Designing a nanobody against ribosomal protein L7ae

The target is the 50S ribosomal protein L7ae from a candidate division KSB1 bacterium. Its site is a mostly helical surface, with a hydrophobic centre and charged edges.

Target sequence: MLPENILPLLGLARRAGKIVIGHDAVRRVVREHGREILLIFAEDVAAAARRRVLYGATDVRQLTAATKQEWGNYWGRPEVGVFAVTDKNFAQGIFDKAGTAQDG

Starting nanobody: QVQLQESGGGLVQAGGSLRLSCAASGTIYDDSLMGWYRQAPGKEREFVATILISGGTFYADSVKGRFTISRDNAKNTVYLQMNSLKPEDTAVYYCAVEYYRGGLHEYWGQGTQVTVSS

Folding the sequences together gives this model.
Amino acid sequence: MLPENILPLLGLARRAGKIVIGHDAVRRVVREHGREILLIFAEDVAAAARRRVLYGATDVRQLTAATKQEWGNYWGRPEVGVFAVTDKNFAQGIFDKAGTAQDG
Amino acid sequence: QVQLQESGGGLVQAGGSLRLSCAASGTIYDDSLMGWYRQAPGKEREFVATILISGGTFYADSVKGRFTISRDNAKNTVYLQMNSLKPEDTAVYYCAVEYYRGGLHEYWGQGTQVTVSS
């Protein structure tokens, strides 16, 4: 199920050009921007795929929510196993809002 | 179910300042985003600034350091202080409210013109 409390801020981040989608693109961003990003993994992403995205990374903030198909529908693709929020302020705001999920 | 009224637009010389206001009425949830977008002629509407009720603020890169968004929670009113204005800031500025309740909801004002002359 999509994490409803963060969806408006995710949409804003997309409109601001701060979303990167897909394993290969996210791997590049993790290497380049480590501490300034937030990764969001689908619940059903393979453990090996998660490890490949995180290889060599330290202190990368991450969330796990929803299925690849649900994120795919949201982003307009068949499936999305991982995407990144590439702006420090957006990443912090989304991460903080996810920590208050029971409020909504 | 949300109605938005912008004000404060106008003509100003480059380097000048303007303050936009957006008054919201109707149902405004605590988790709503309120903010500003702009659209110049022949261009797509672009994000400018947004504020959370908790006080968190977000800015487009092109306006960081020059624009400040703020909110009066008692009045459900959002302000955009625009300093050091440039001709490229010329656009219609739209107030927007966004929230999620069984789906994504977006409400837009009618827009207020900001024109920055050299």

All structures and binding outcomes here are computed, not measured. Residues are numbered sequentially along each chain, without an antibody numbering scheme, and belong to the nanobody unless marked as the target's. Each variant is built on the best design so far, initially the starting nanobody, and compared with it.

1. Do Asp31Leu, Leu33Ser and Phe58Gln together give a stronger binder, a weaker one or no change? A far weaker one is predicted, with no reliable bound structure. Leu33 in CDR1 lies against target Pro8, Leu9 and Leu12, and Phe58 in CDR2 against target Leu9, Asn89 and Phe90. Polar replacements probably cover this greasy surface poorly, though no edit is isolated.

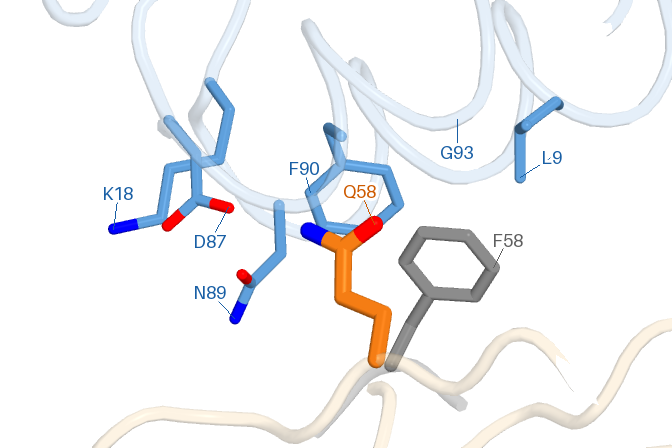
Phe58Gln laid onto the earlier pose near target Leu9, Asn89 and Phe90, with the old side chain gray, the new one orange and target residues blue. In every panel, a dashed line is a polar contact in that particular model; only those that persist from model to model count as bonds in the text.

2. Should we worry about Leu52Asp? Yes, predicted binding is much worse, and the complex is too uncertain to interpret. Leu52 in CDR2 only grazes target Lys97, whose charge an aspartate could complement, so the contacts do not explain the loss.

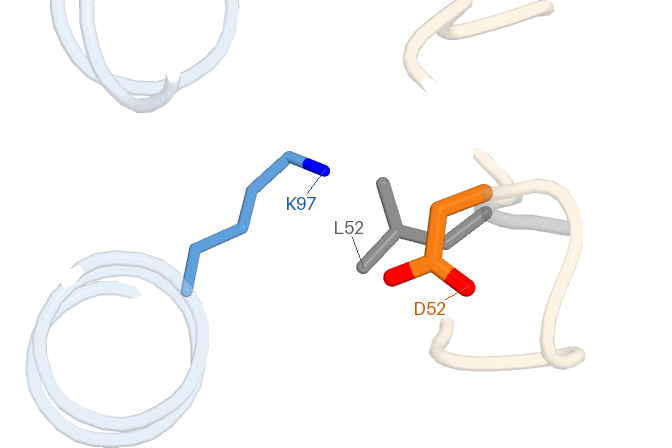
Leu52Asp laid onto the earlier pose beside target Lys97.

3. Does Leu33Phe improve recognition of the target? No, predicted recognition falls sharply, with no dependable docking. Phenylalanine is hydrophobic too, but its rigid ring may not fit where leucine nestles against target Pro8, Leu9 and Leu12.

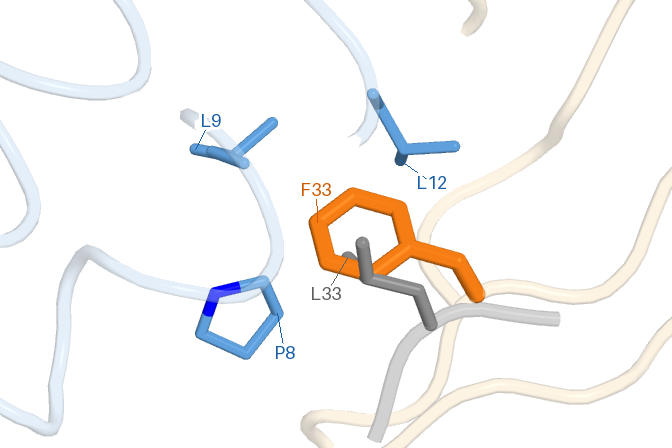
Leu33Phe with target Pro8, Leu9 and Leu12.

4. Does binding get better or worse with Leu33Tyr, Thr50Leu and Tyr100Asn? Much worse, the prediction says, and no clear complex emerges. Position 33 again receives a ring, Thr50 in CDR2 changes beside target Leu12, and CDR3 loses the ring resting on target Glu4, Leu7 and Pro8. Any of these could contribute.

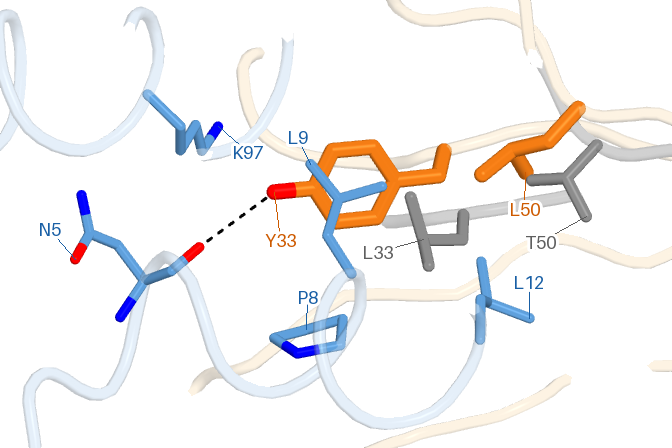
Leu33Tyr and Thr50Leu with target Pro8, Leu9 and Leu12.

5. How would you characterise Asp31Asn, Thr50Met and Tyr100Trp? Predicted binding improves, making this the best design so far. The larger Trp100 keeps tyrosine's contacts, reaches target Tyr74 and hydrogen-bonds to target Glu4. Met50 stays on target Leu12, while position 31 shifts its glancing contact from target Lys97 to target Glu4, Asn5 and Pro8. Elsewhere, Ser54 hydrogen-bonds to target Lys97 and the Thr57 backbone to target Asn89. The edits share the credit.

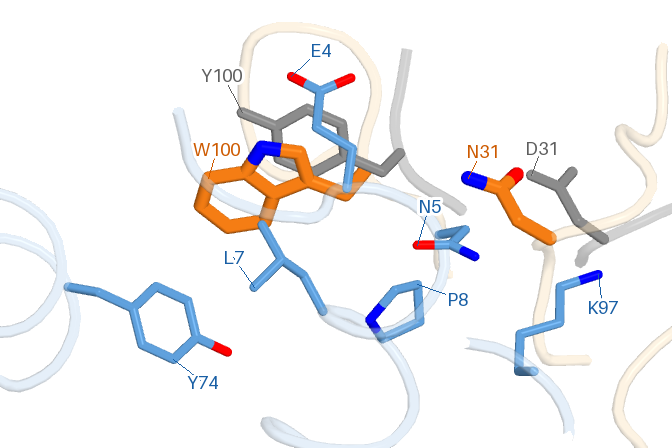
Tyr100Trp and Asp31Asn with target Glu4, Asn5, Leu7, Pro8 and Tyr74.

6. Would Leu52Asp, Gly103Glu and Leu104His loosen the nanobody's grip? No, its predicted grip tightens, and all three carry forward. Asp52 forms a salt bridge with target Lys97, which loses its bond to Ser54, and Asn31 now hydrogen-bonds to the backbone of target Glu4. CDR3 positions 103 and 104 make no lasting contact before or after. Leu52Asp fared badly in variant 2, so its effect seems to depend on the surrounding sequence.

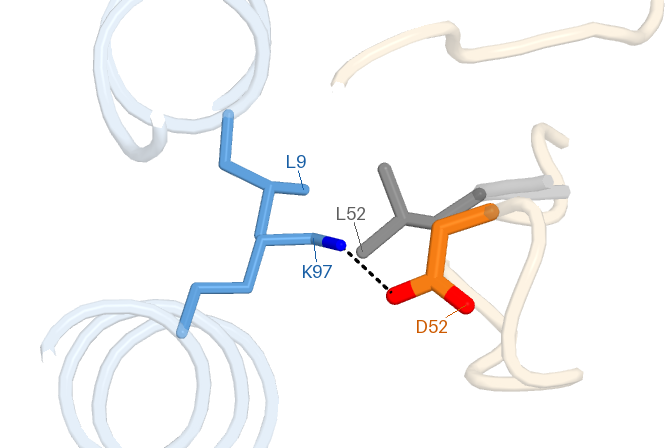
Leu52Asp with target Leu9 and Lys97.

7. Is the Gly102Asn variant stronger, weaker or unchanged? About unchanged in the prediction, so Gly102 stays. This CDR3 position hydrogen-bonds to target Glu4 through its backbone, which asparagine does as well.

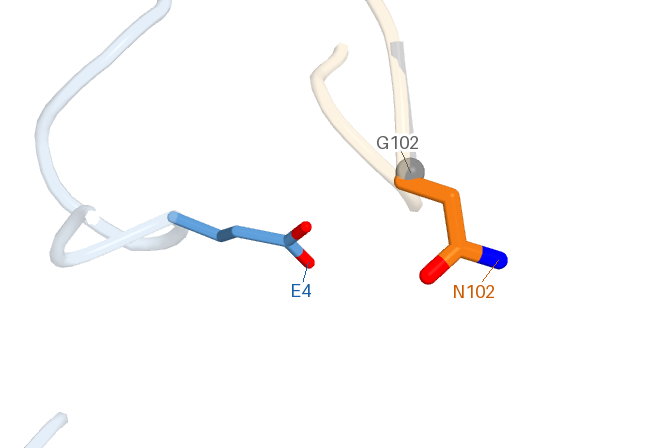
Gly102Asn beside target Glu4.

8. Are Leu33Phe, Phe58Lys and Trp100Glu cause for concern? Yes, binding is predicted to worsen greatly, leaving no trustworthy pose. Besides repeating Leu33Phe, the variant swaps two interface rings for charges. Lys58 would face target Leu9 and Phe90, and Glu100 might repel target Glu4.

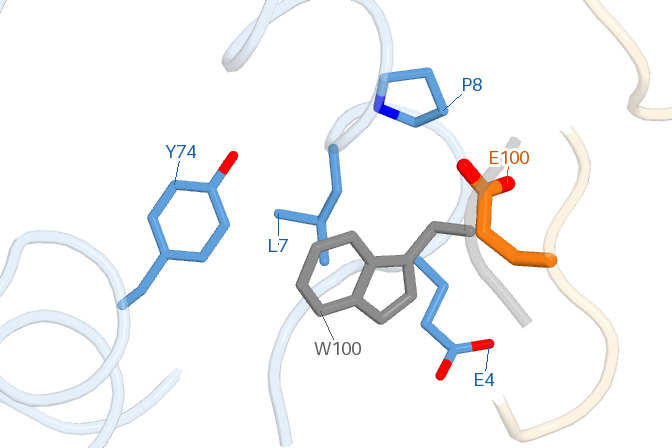
Trp100Glu laid onto the earlier pose near target Glu4, Leu7, Pro8 and Tyr74.

9. Does Met50Arg help the nanobody recognise its target? No, computed recognition is far poorer, and the pose is unresolved. Met50 rests on target Leu12, where a long, charged arginine is probably costly to bury.

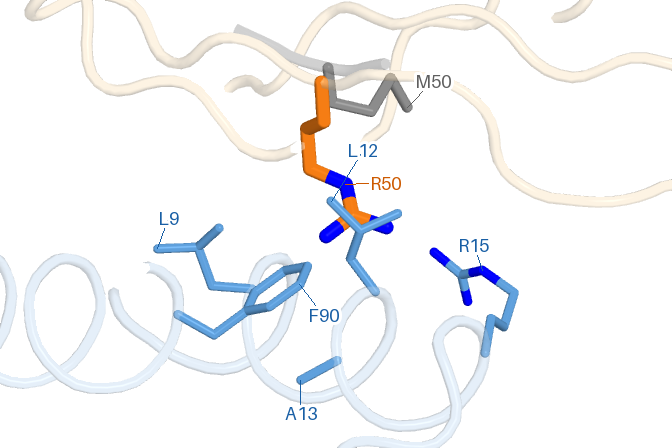
Met50Arg laid onto the earlier pose near target Leu9, Leu12, Arg15 and Phe90.

10. Which way does binding move with Phe58Leu? Steeply down, according to the prediction, with no credible complex. Phe58 spans target Leu9, Asn89, Phe90 and Gly93. Leucine keeps the hydrophobicity, so the broad, flat ring seems to matter.

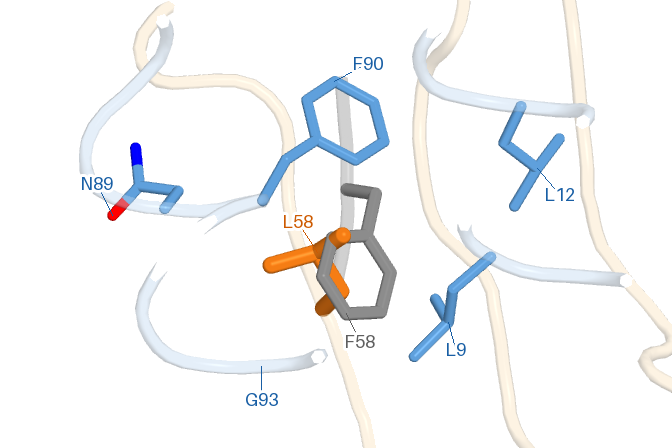
Phe58Leu with target Leu9, Asn89, Phe90 and Gly93.

11. What is the outcome of Asn31Tyr, Leu33Phe and Thr57Asn? Predicted binding is severely impaired, and the docking is uncertain. The variant replaces the side chain bonded to target Glu4 and alters a faint contact with target Asn89. Leu33Phe was harmful alone and may suffice to explain this.

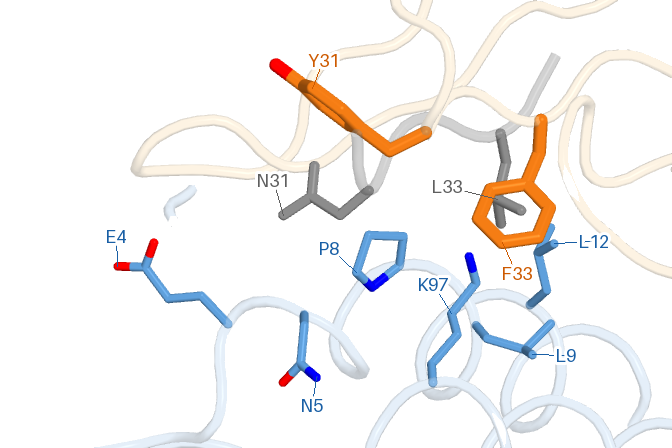
Leu33Phe and Asn31Tyr with target Glu4, Asn5, Pro8, Leu9 and Leu12.

12. Would the nanobody lose its hold with Asn31Asp, Ser32Ala and Trp100Tyr? Yes, its modelled hold loosens greatly. Positions 31, 100 and 102 all lose their hydrogen bonds to target Glu4, and Tyr100 misses target Tyr74. Unlike asparagine, aspartate has no side-chain donor to offer the target backbone. Position 32 stays clear of the target.

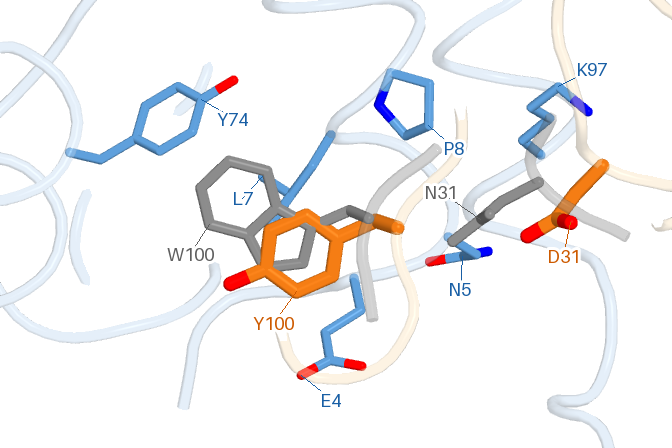
Trp100Tyr and Asn31Asp with target Glu4, Asn5, Pro8 and Tyr74.

13. Do Asn31Thr, Tyr99Arg and Arg101His make binding stronger, weaker or no different? Far weaker, as computed. Thr31 loses asparagine's hold on target Glu4, Asn5 and Pro8, CDR3 positions 99 and 101 lose their light contacts, and Gly102 releases target Glu4. A new salt bridge from Glu106 to target Arg15 apparently cannot compensate.

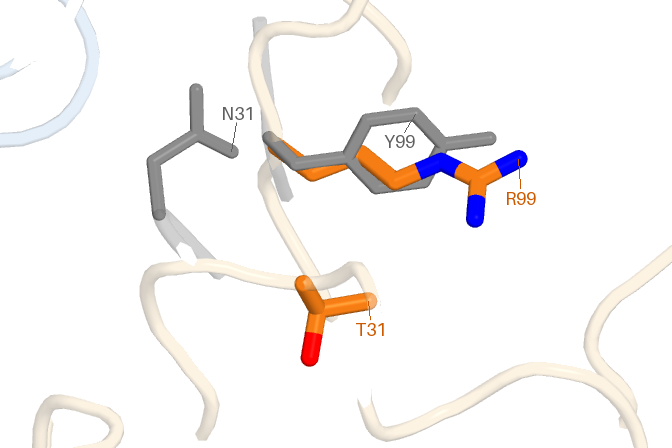
Asn31Thr and Tyr99Arg, with the old binder laid onto the new pose and no target residue close enough to draw.

14. Need we worry about Met50Thr, Phe58Tyr and Trp100Tyr? No, predicted binding stays about level, and the best design so far stands. Thr50 still meets target Leu12, Tyr58 trades target Gly93 for target Leu12, and Tyr100 gives up target Tyr74 and the hydrogen bond to target Glu4. Gains and losses may cancel.

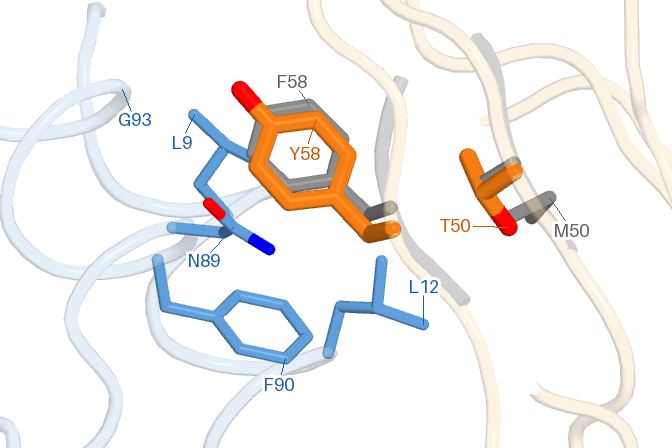
Phe58Tyr and Met50Thr with target Leu9, Leu12, Asn89 and Phe90.

15. Is recognition improved by Met50Phe, Asp52Gln and Glu98Asp? No, it is predicted to worsen. Phe50 keeps the contact with target Leu12, and Asp98 in CDR3 keeps the salt bridge to target Arg15. Neutral Gln52, however, leaves target Lys97 for target Leu9, and Asn31 slips off target Pro8. The lost charge pair is a plausible cause.

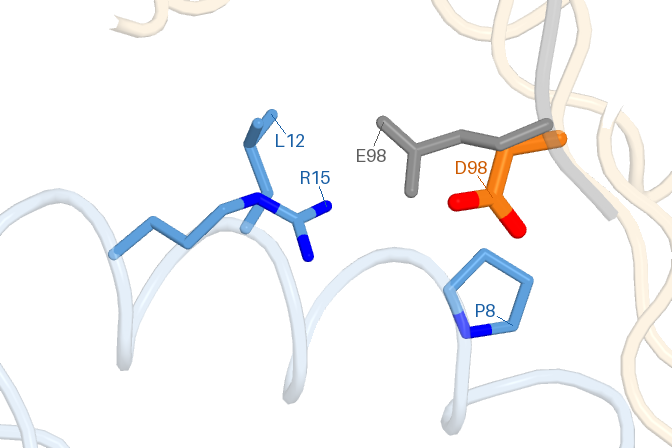
Glu98Asp with target Pro8, Leu12 and Arg15.

16. Is binding better or worse with Phe58Tyr alone? Better, the prediction says, and the edit is kept. Tyrosine preserves the ring and touches the same target residues, Leu9, Asn89, Phe90 and Gly93, so the contacts do not explain the gain. In variant 14, the reversions at 50 and 100 may have masked it.

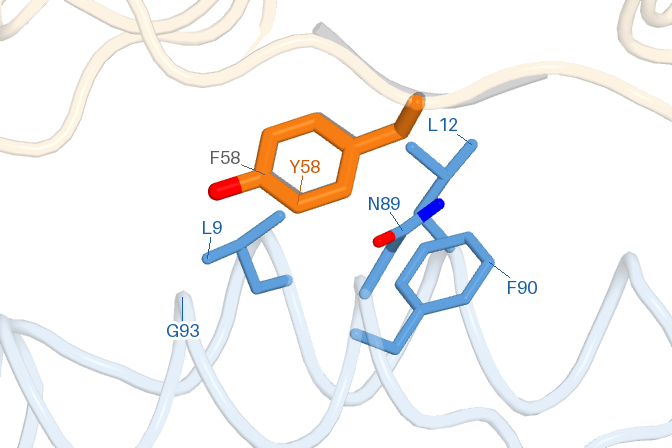
Phe58Tyr with target Leu9, Asn89, Phe90 and Gly93.

17. How do Asn31Ser, Tyr58Gly and Tyr99Thr affect binding? They impair it badly in the prediction, which yields no convincing complex. Glycine strips away the ring covering target Leu9 and Phe90, a likely cost, although the edits near target Glu4 and Pro8 may add to it.

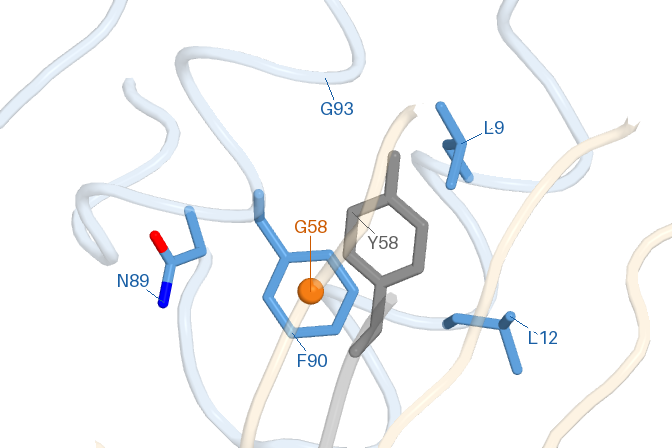
Tyr58Gly with target Leu9, Asn89, Phe90 and Gly93.

18. Would Glu98His, Tyr99Val and Gly102Ala cost the nanobody its grip? Yes, the predicted grip is much looser. His98 only brushes target Arg15, Val99 leaves target Pro8, and Ala102 loses the backbone bond to target Glu4. Asn31 also lets go. Glu106 pairs with target Arg15, again without rescuing the variant.

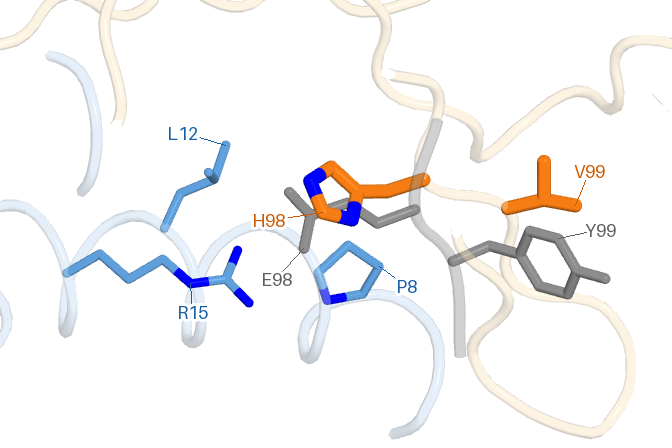
Glu98His and Tyr99Val with target Pro8, Leu12 and Arg15.

The best design overall is variant 16, carrying Asp31Asn, Thr50Met, Leu52Asp, Phe58Tyr, Tyr100Trp, Gly103Glu and Leu104His. It is predicted to bind far better than the start, with a confidently modelled interface.

Final nanobody: QVQLQESGGGLVQAGGSLRLSCAASGTIYDNSLMGWYRQAPGKEREFVAMIDISGGTYYADSVKGRFTISRDNAKNTVYLQMNSLKPEDTAVYYCAVEYWRGEHHEYWGQGTQVTVSS

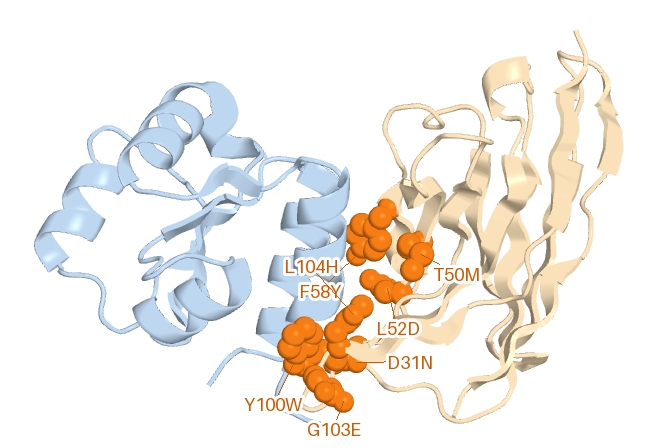
The final complex, with the target pale blue, the binder pale orange and side chains that differ from the start as orange spheres.

The predictions favor close-fitting hydrophobic cover for target Pro8, Leu9, Leu12 and Phe90. That means leucine at 33, an aromatic ring at 58, preferably tyrosine, and an uncharged residue such as methionine at 50, alongside framework Phe47. Tryptophan at 100 extends the cover to target Tyr74, although tyrosine is sometimes tolerated.

Around the edge, they favor matched polar partners. Asn31 and the backbone at 102 hydrogen-bond to target Glu4, and an acid at 98 joins framework Tyr37 in holding target Arg15. Asp52 pairs with target Lys97, though it appears useful only in the later sequence background. Framework Asp61 and Lys64, never varied, pair with target Lys18 and Asp87 respectively.

The changes to avoid, on these predictions, are a ring at 33, loss of the ring at 58, charge against the hydrophobic centre, and combinations that detach Asn31 and Gly102 from target Glu4.